# Mutating a minibinder against an Aliivibrio DUF6933 protein

The target is a DUF6933 domain-containing protein from Aliivibrio.

Target sequence: MFQFKCTKKVQDFIGLKPSDLNEIESERFVLGNWFVNSFTQNRRKVLVFMEEKTLFSFIIIGVRKEHIKTLRKHFLEGLCLQLKAEGISPQTIAAFSDNQTIIQYTKTDNRSKVGSMTDLIYLYSTWIDSEGGLSEIDVVDLGMKLNRVPQTNLKLTYAINELKQALGETT

Starting binder sequence: MDREEIREIWESFLELMRRLLESLEDAADAASVSRSRSSDRDDEASFARRKRRRLLRIFDRREKAYDSL

Structure prediction before any mutation:
């Protein structure tokens, strides 16, 4: 089970009603908990996903309100593409492709983590602009850059290193 | 990650932050000079200054992490 800790902006954008929100639960498997926020870039919605423990992140562009029923599919595709680019083994990636894995939606619960996600949005938005806007970027390459910006609040400094350790995929 | 890749990404990040911080400072200065329609221009100047302060904090934290390696 994935748990999406959604900001109010995301809840409104994807049409989550109060009855759609679950109570926050303990993580059930590795990389199970994600903070989700959104921003507008070049008149298009961008969703940012940040894994709770590692701060590993990626973005999905072009998400529309009618895509809530397929959000799980888009999330898993984006995650798996990002992991593949990082050299994560096919066996590990296959675990995330399980069609039985469900998503529960919750509110956000940690101001420090929400602050980290807001910082991340500033960095993604700025880097996108510096490269010529959404039409010019490679989403996967951008994620590889942002996951290699050093952070004091990570024991291993880089989100990609935290992710690889969490998955048992150190090189 | 090899040391060259780490350094290249860090240098790209430094240049990105430098350009952005300068751009936000220029926007704040331009908005403050044009006070004839003060409410909207004061809001724009204040917004640019807040963004700049946040980005300075983001940069400082990232620089501290890099220097501690």
């Amino acid at each position: 089970m994935f748990q999406f800790k959604c900001t109010k902006k995301v809840q409104d954008f994807i049409g989550l009603k109060p009855s759609d929100l679950n109570e926050i639960e303990s993580e059930r498997f590795v990389l199970g908990n994600w903070f989700v926020n959104s921003f507008t870039q070049n008149r298009r919605k961008v969703l940012v996903f940040m894994e709770e423990k590692t701060l590993f992140s990626f973005i999905i562009i072009g998400v529309r309100k009618e895509h809530i029923k397929t959000l799980r599919k888009h999330f898993l595709e984006g995650l798996c593409l990002q992991l593949k680019a990082e050299g994560i083994s096919p066996q590990t990636i296959a675990a995330f492709s399980d069609n039985q894995t469900i998503i529960q939606y919750t509110k956000t619960d940690n101001r420090s983590k929400v602050g980290s996600m807001t910082d991340l949005i500033y960095l993604y938005s700025t880097w996108i602009d510096s490269e010529g806007g959404l039409s010019e970027i490679d989403v996967v390459d951008l994620g590889m850059k942002l996951n290699r910006v050093p952070q004091t609040n990570l024991k291993l400094t880089y989100a990609i290193n935290e992710l690889k350790q969490a998955l048992g995929e150190t090189t | 990650m090899d040391r060259e890749e780490i350094r290249e990404i860090w240098e790209s990040f430094l240049e990105l932050m430098r350009r952005l911080l300068e751009s936000l400072e220029d926007a704040a200065d331009a908005a403050s000079v044009s006070r004839s329609r003060s409410s909207d221009r004061d809001d724009e100047a204040s917004f640019a200054r807040r963004k700049r302060r946040r980005l300075l904090r983001i940069f400082d934290r990232r620089e501290k992490a890099y220097d501690s390696l």

Every structure and every effect on binding described here is a computer prediction, not a measurement.

1. What does Lys51Met do in the binder's second helix? The predicted effect is negative. Lys51 lies against the target's Tyr122, and with methionine there the binder can no longer be placed reliably. Methionine keeps a long, flexible chain but drops the charge, suggesting that the lysine offers more than greasy contact. The starting sequence remains the working design.

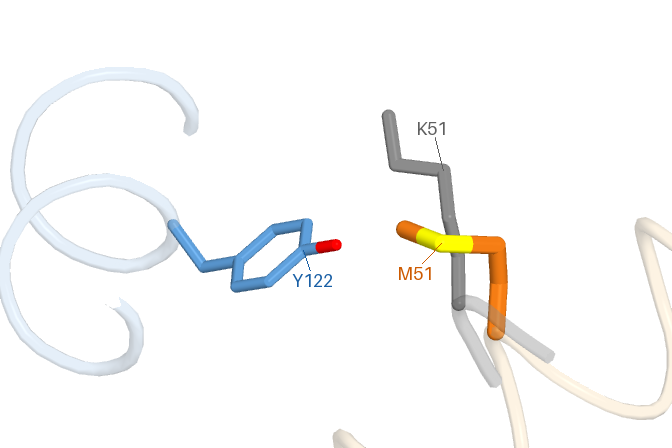
Lys51Met beside the target's Tyr122, with the old side chain in gray, the new one in orange and target residues in blue. These views use one predicted model apiece and draw its polar contacts as dashes; the text goes by what most predictions agree on, which may be fewer bonds.

2. How do Leu55Met, Arg61Ser, Lys64Phe and Tyr66Trp fare together? This mutant is predicted to be damaging, and its binding position is uncertain. The original Leu55 touches target Tyr122, Arg61 forms a salt bridge with target Asp119, Lys64 grazes target Thr152, and Tyr66 rests on target Pro150. Serine cannot supply that salt bridge, but any of the four mutations could be responsible.

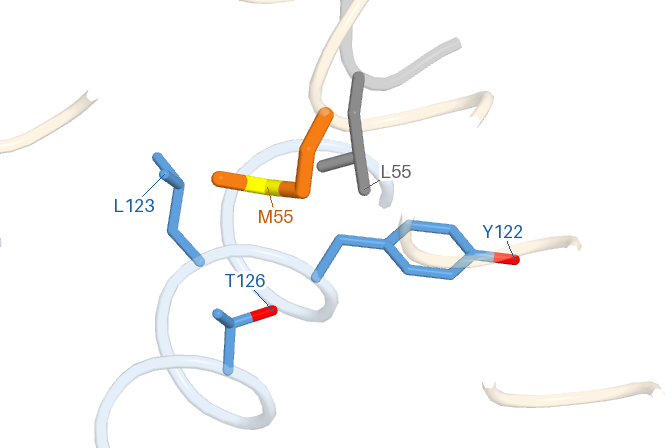
Leu55Met with the target's Tyr122, Leu123 and Thr126.

3. What about Met17Val, Arg61Ile, Lys64Tyr and Tyr66Gly? The predicted effect is strongly negative, with no dependable placement of the binder. Met17 and Lys64 hardly reach the target to begin with. Likelier culprits are the loss of the charge facing target Asp119 and of the ring against target Pro150, though neither is tested alone.

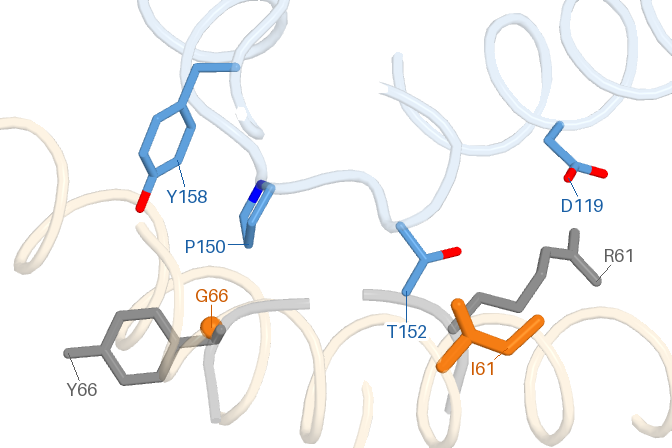
Arg61Ile and Tyr66Gly, overlaid on the earlier design's pose, with the target's Asp119, Pro150, Thr152 and Tyr158.

4. What happens with Leu20Phe, in the first helix? It is predicted to be highly advantageous, and this mutant becomes the working design. Leu20 touches the target's Thr126, yet the phenylalanine makes no consistent contact with the target, so the contacts do not explain the gain. The larger ring might help settle the binder's own helices.

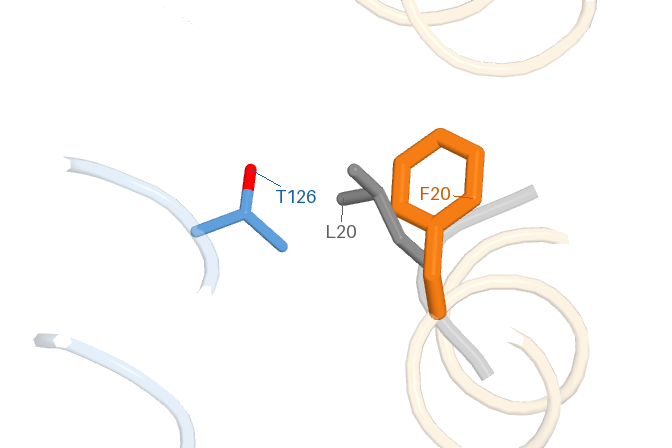
Leu20Phe near the target's Thr126.

5. How does the new working design respond to Leu55Tyr, Phe59Tyr, Arg62Ile and Leu69Ile? The combination is predicted to be severely damaging. Tyr55 stays on target Tyr122 and adds a hydrogen bond to target Thr126, while position 62 exchanges target Gln151 for Pro150. Tyr59 and Ile69 find no lasting partner, although Leu69 had touched target Thr157 and Tyr158. Elsewhere, the binder's Ala65 leaves target Gln151 and Thr152, and its Glu5 loses a salt bridge to target Arg148. The losses apparently outweigh the new contacts.

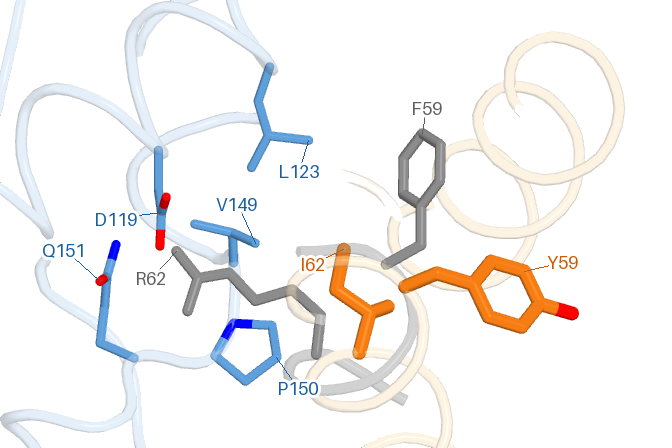
Arg62Ile and Phe59Tyr with the target's Asp119, Leu123, Val149, Pro150 and Gln151.

6. What comes of Ile9Glu, Leu16Thr, Lys51Ile and Tyr66Ile? The predicted effect is sharply negative, and the model cannot settle on a complex. In the working design, Ile9 lies along target Lys145 and Arg148, and Leu16 covers target Thr126 and Trp127. Both become more polar, while the lysine on target Tyr122 and the ring on target Pro150 also go. Weaker hydrophobic packing is a plausible cause, but no single mutation can be blamed.

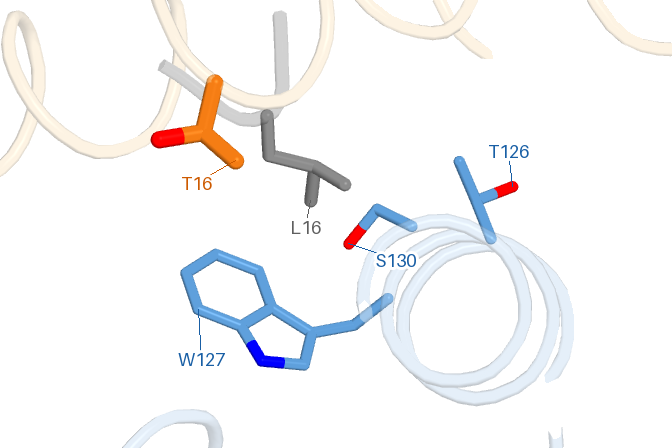
Leu16Thr with the target's Thr126, Trp127 and Ser130.

7. What does Ile58Met do in the second helix? It is predicted to be damaging. Ile58 sits against the target's Asp119, Tyr122 and Leu123, whereas methionine keeps only Asp119 and Leu123. In this pose, branched isoleucine may fill the space better, even though the mutant gains contacts through the binder's Ser12 and Met17.

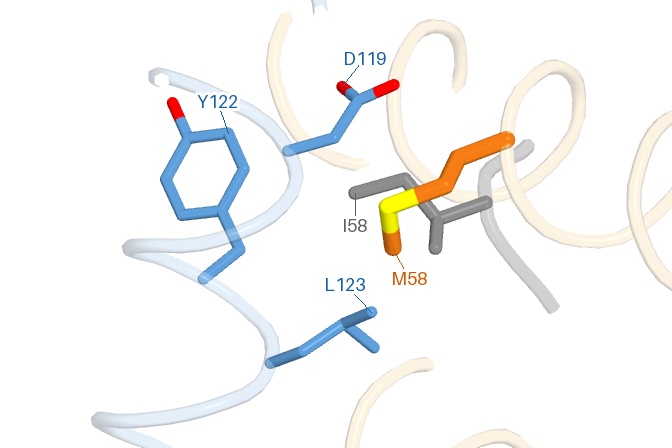
Ile58Met with the target's Asp119, Tyr122 and Leu123.

8. How does Phe13Asn fare in the first helix? The predicted effect is strongly negative. Phe13 nestles among the target's Leu123, Trp127 and Val149, and without it no reliable binding arrangement emerges. A small polar amide is probably a poor substitute for an aromatic ring in such a hydrophobic patch.

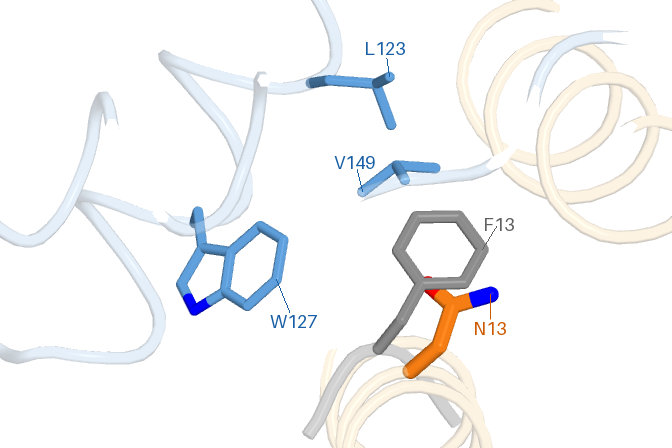
Phe13Asn, overlaid on the earlier design's pose, with the target's Leu123, Trp127 and Val149.

9. And Leu16Ile, one helical turn along? This mutation is predicted to be tolerated, with no clear gain, so leucine stays. Isoleucine preserves the contacts with target Thr126 and Trp127 and also reaches target Ser130. Either hydrophobic shape seems to serve here.

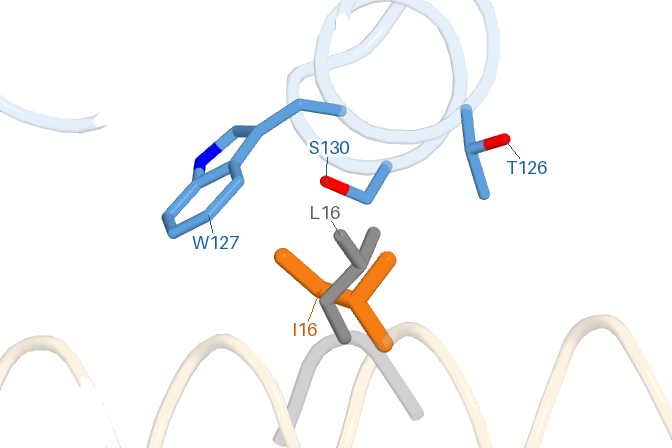
Leu16Ile with the target's Thr126, Trp127 and Ser130.

10. What follows from Ser12Thr, which adds one methyl group? The mutant is predicted to be very damaging. Ser12 only brushes the target's Trp127, while threonine presses against it, and the binder's Leu16 moves from target Thr126 to Ser130. The added bulk may nudge the helix out of place, although these small shifts hardly account for so large a loss.

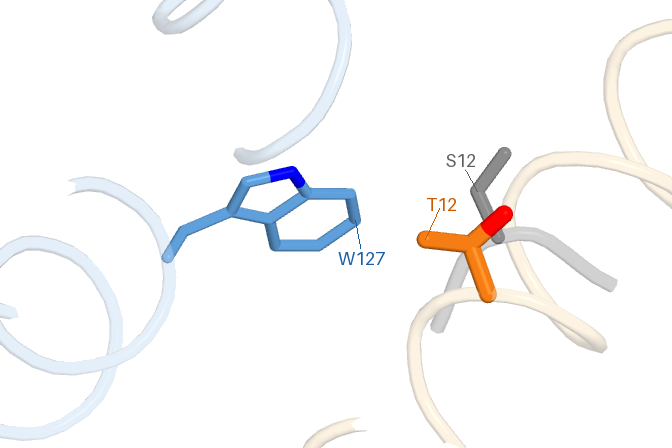
Ser12Thr beside the target's Trp127.

11. What about Glu5Phe, near the binder's N-terminus? The predicted effect is neutral, and the working design is unchanged. Glu5 both touches the target's Arg148 and forms a salt bridge with it, whereas phenylalanine keeps only the packing. Either the salt bridge matters little, or a ring against the arginine compensates for it.

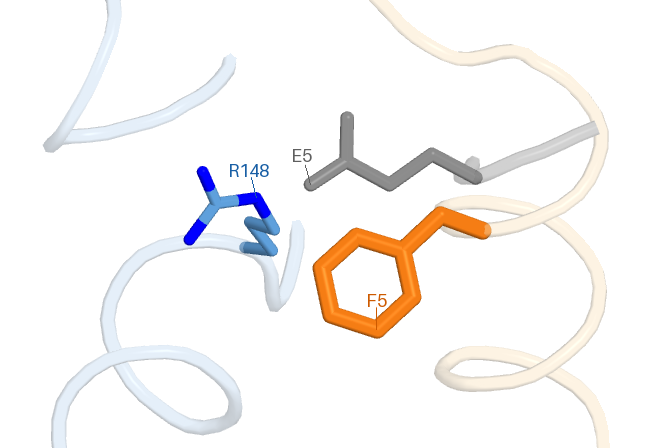
Glu5Phe beside the target's Arg148.

12. How do Arg54Lys, Leu55Gly, Arg61Met and Arg62Gln behave as a set? They are predicted to be severely damaging, leaving the binder's position unresolved. Arg54 and Arg61 both pair with target Asp119, Leu55 leans on target Tyr122, and Arg62 meets target Val149 and Gln151. The mutant removes two positive charges and puts a flexible glycine into the helix, so several causes are possible.

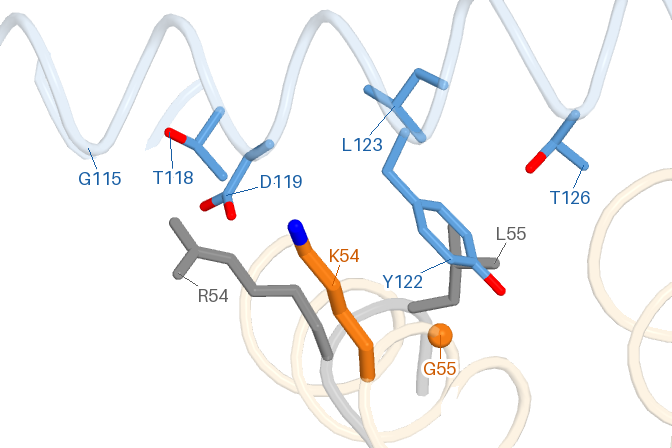
Arg54Lys and Leu55Gly with the target's Gly115, Thr118, Asp119, Tyr122, Leu123 and Thr126.

13. What does Ala65Gly do near the end of the second helix? The predicted effect is heavily negative, and no trustworthy complex results. Alanine's methyl group fits against the target loop of Pro150, Gln151 and Thr152. Glycine removes that group and tends to loosen helices, and both changes could contribute.

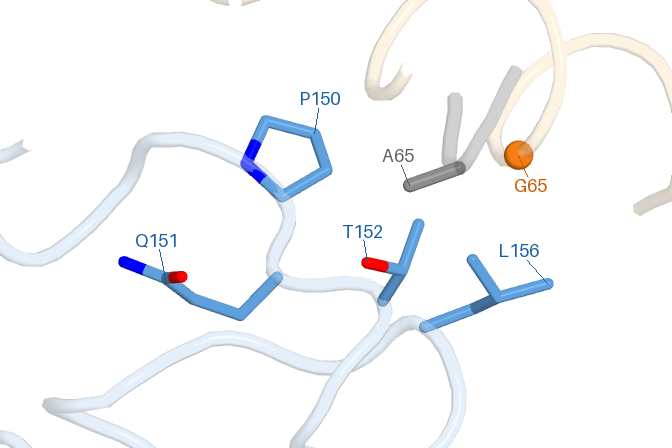
Ala65Gly with the target's Pro150, Gln151, Thr152 and Leu156.

14. How does position 58 respond to Ile58Pro? Proline is predicted to be highly damaging, with the binder no longer docking convincingly. It lacks the backbone NH needed for helical hydrogen bonding, so it probably distorts the helix just where isoleucine meets target Asp119, Tyr122 and Leu123.

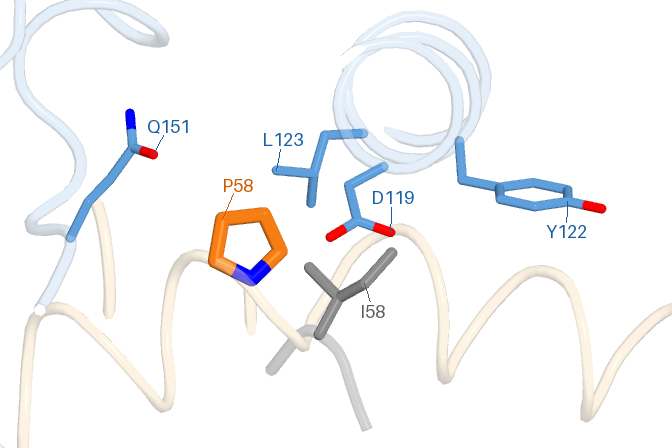
Ile58Pro, overlaid on the earlier design's pose, with the target's Asp119, Tyr122, Leu123 and Gln151.

15. What happens with Arg54Tyr on its own? The predicted effect is positive, and the mutation joins Leu20Phe in the working design. Tyrosine gives up arginine's salt bridge to target Asp119 and its hydrogen bond to the backbone of target Gly115. Instead it hydrogen-bonds to Asp119 and lies against that residue as well as target Thr118 and Tyr122. The binder also shifts, bringing its Ile9 onto target Pro150 and Tyr158 and breaking Glu5's salt bridge with target Arg148. The gain may come from the ring's fit, the new pose or both.

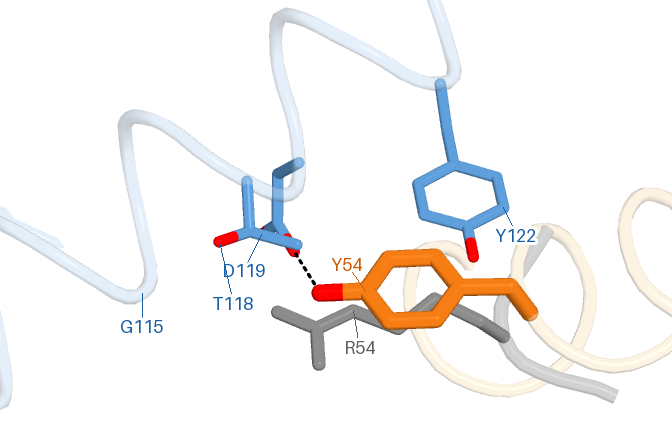
Arg54Tyr with the target's Gly115, Thr118, Asp119 and Tyr122.

16. What do Ile9Tyr, Arg19Phe, Arg50His and Ile58Met do together? This mutant is predicted to be advantageous, and all four mutations enter the working design. Tyr9 trades target Pro150 for Thr157, keeps Tyr158 and hydrogen-bonds to target Asn161. Both replaced arginines only skimmed the target, but Phe19 now rests on target Ser130, and His50 touches and hydrogen-bonds to target Tyr122. Met58 retains target Asp119 and Leu123. It was unfavorable alone, but in the shifted pose isoleucine has already left Tyr122, so the swap may cost less. Credit cannot be divided among the four.

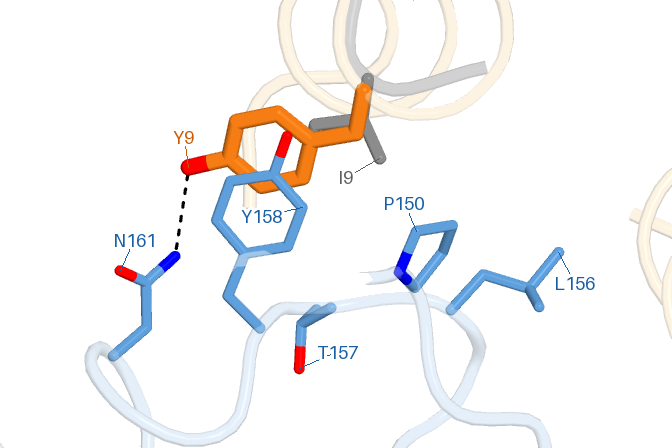
Ile9Tyr with the target's Pro150, Leu156, Thr157, Tyr158 and Asn161.

17. What about Leu69Tyr at the binder's C-terminus? The predicted effect is strongly negative, so leucine is kept. Leu69 scarcely reaches target Leu156, while tyrosine lies against both it and target Lys155. However, the binder's His50 loses its hydrogen bond to target Tyr122. Accommodating the ring at one end may disturb the fit farther along the helix.

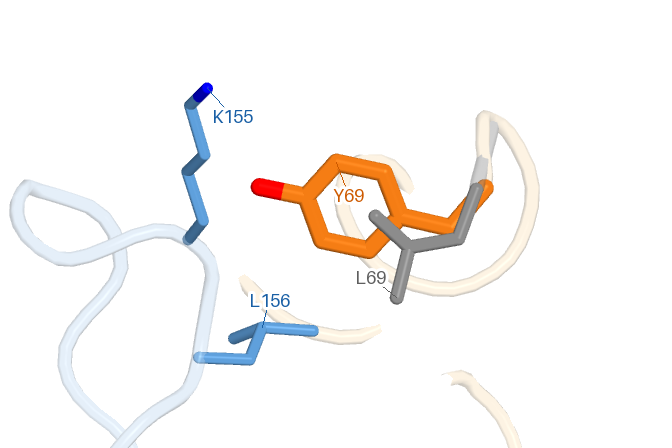
Leu69Tyr with the target's Lys155 and Leu156.

The best design is mutant 16, carrying Ile9Tyr, Arg19Phe, Leu20Phe, Arg50His, Arg54Tyr and Ile58Met. It is predicted to bind far better than the start, with a confidently modelled interface.

Final binder sequence: MDREEIREYWESFLELMRFFLESLEDAADAASVSRSRSSDRDDEASFARHKRRYLLRMFDRREKAYDSL

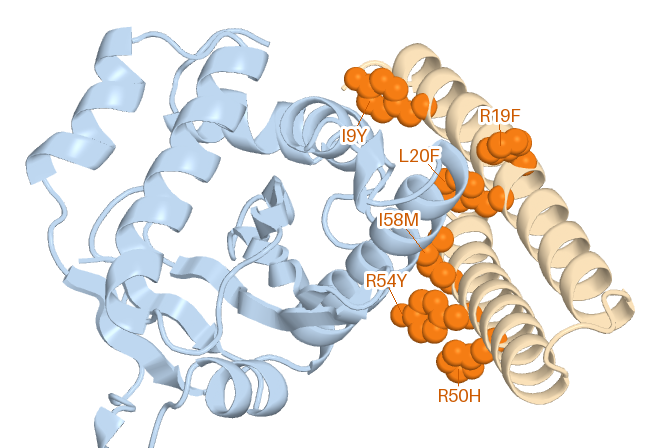
The whole final complex, with the target in pale blue, the binder in pale orange and side chains that differ from the start as orange spheres.

The predictions favor hydrophobic side chains on the binder's first helix: phenylalanine at 13 against target Val149 and Pro150, leucine or isoleucine at 16 against target Trp127, and phenylalanine at 20, which in the final complex reaches target Leu123, Thr126 and Trp127. Tyr9 and Phe19 extend this face, though they are supported only as part of a group.

On the second helix, the models favor a mix of packing and polar contacts around target Asp119 and Tyr122. That means tyrosine at 54, hydrophobic residues at 55 and 58, and lysine at 51, which ends up bonding to target Ser125 and Asp129. The binder's His50 hydrogen-bonds to Tyr122 and its Arg61 and Arg62 form salt bridges with Asp119, although none is tested alone. Its Ala65 and Tyr66 rest on target Leu156.

The changes to avoid, by these predictions, are proline at 58, glycine at 65, a small polar residue at 13, methionine in place of Lys51, and the extra bulk of threonine at 12 or tyrosine at 69.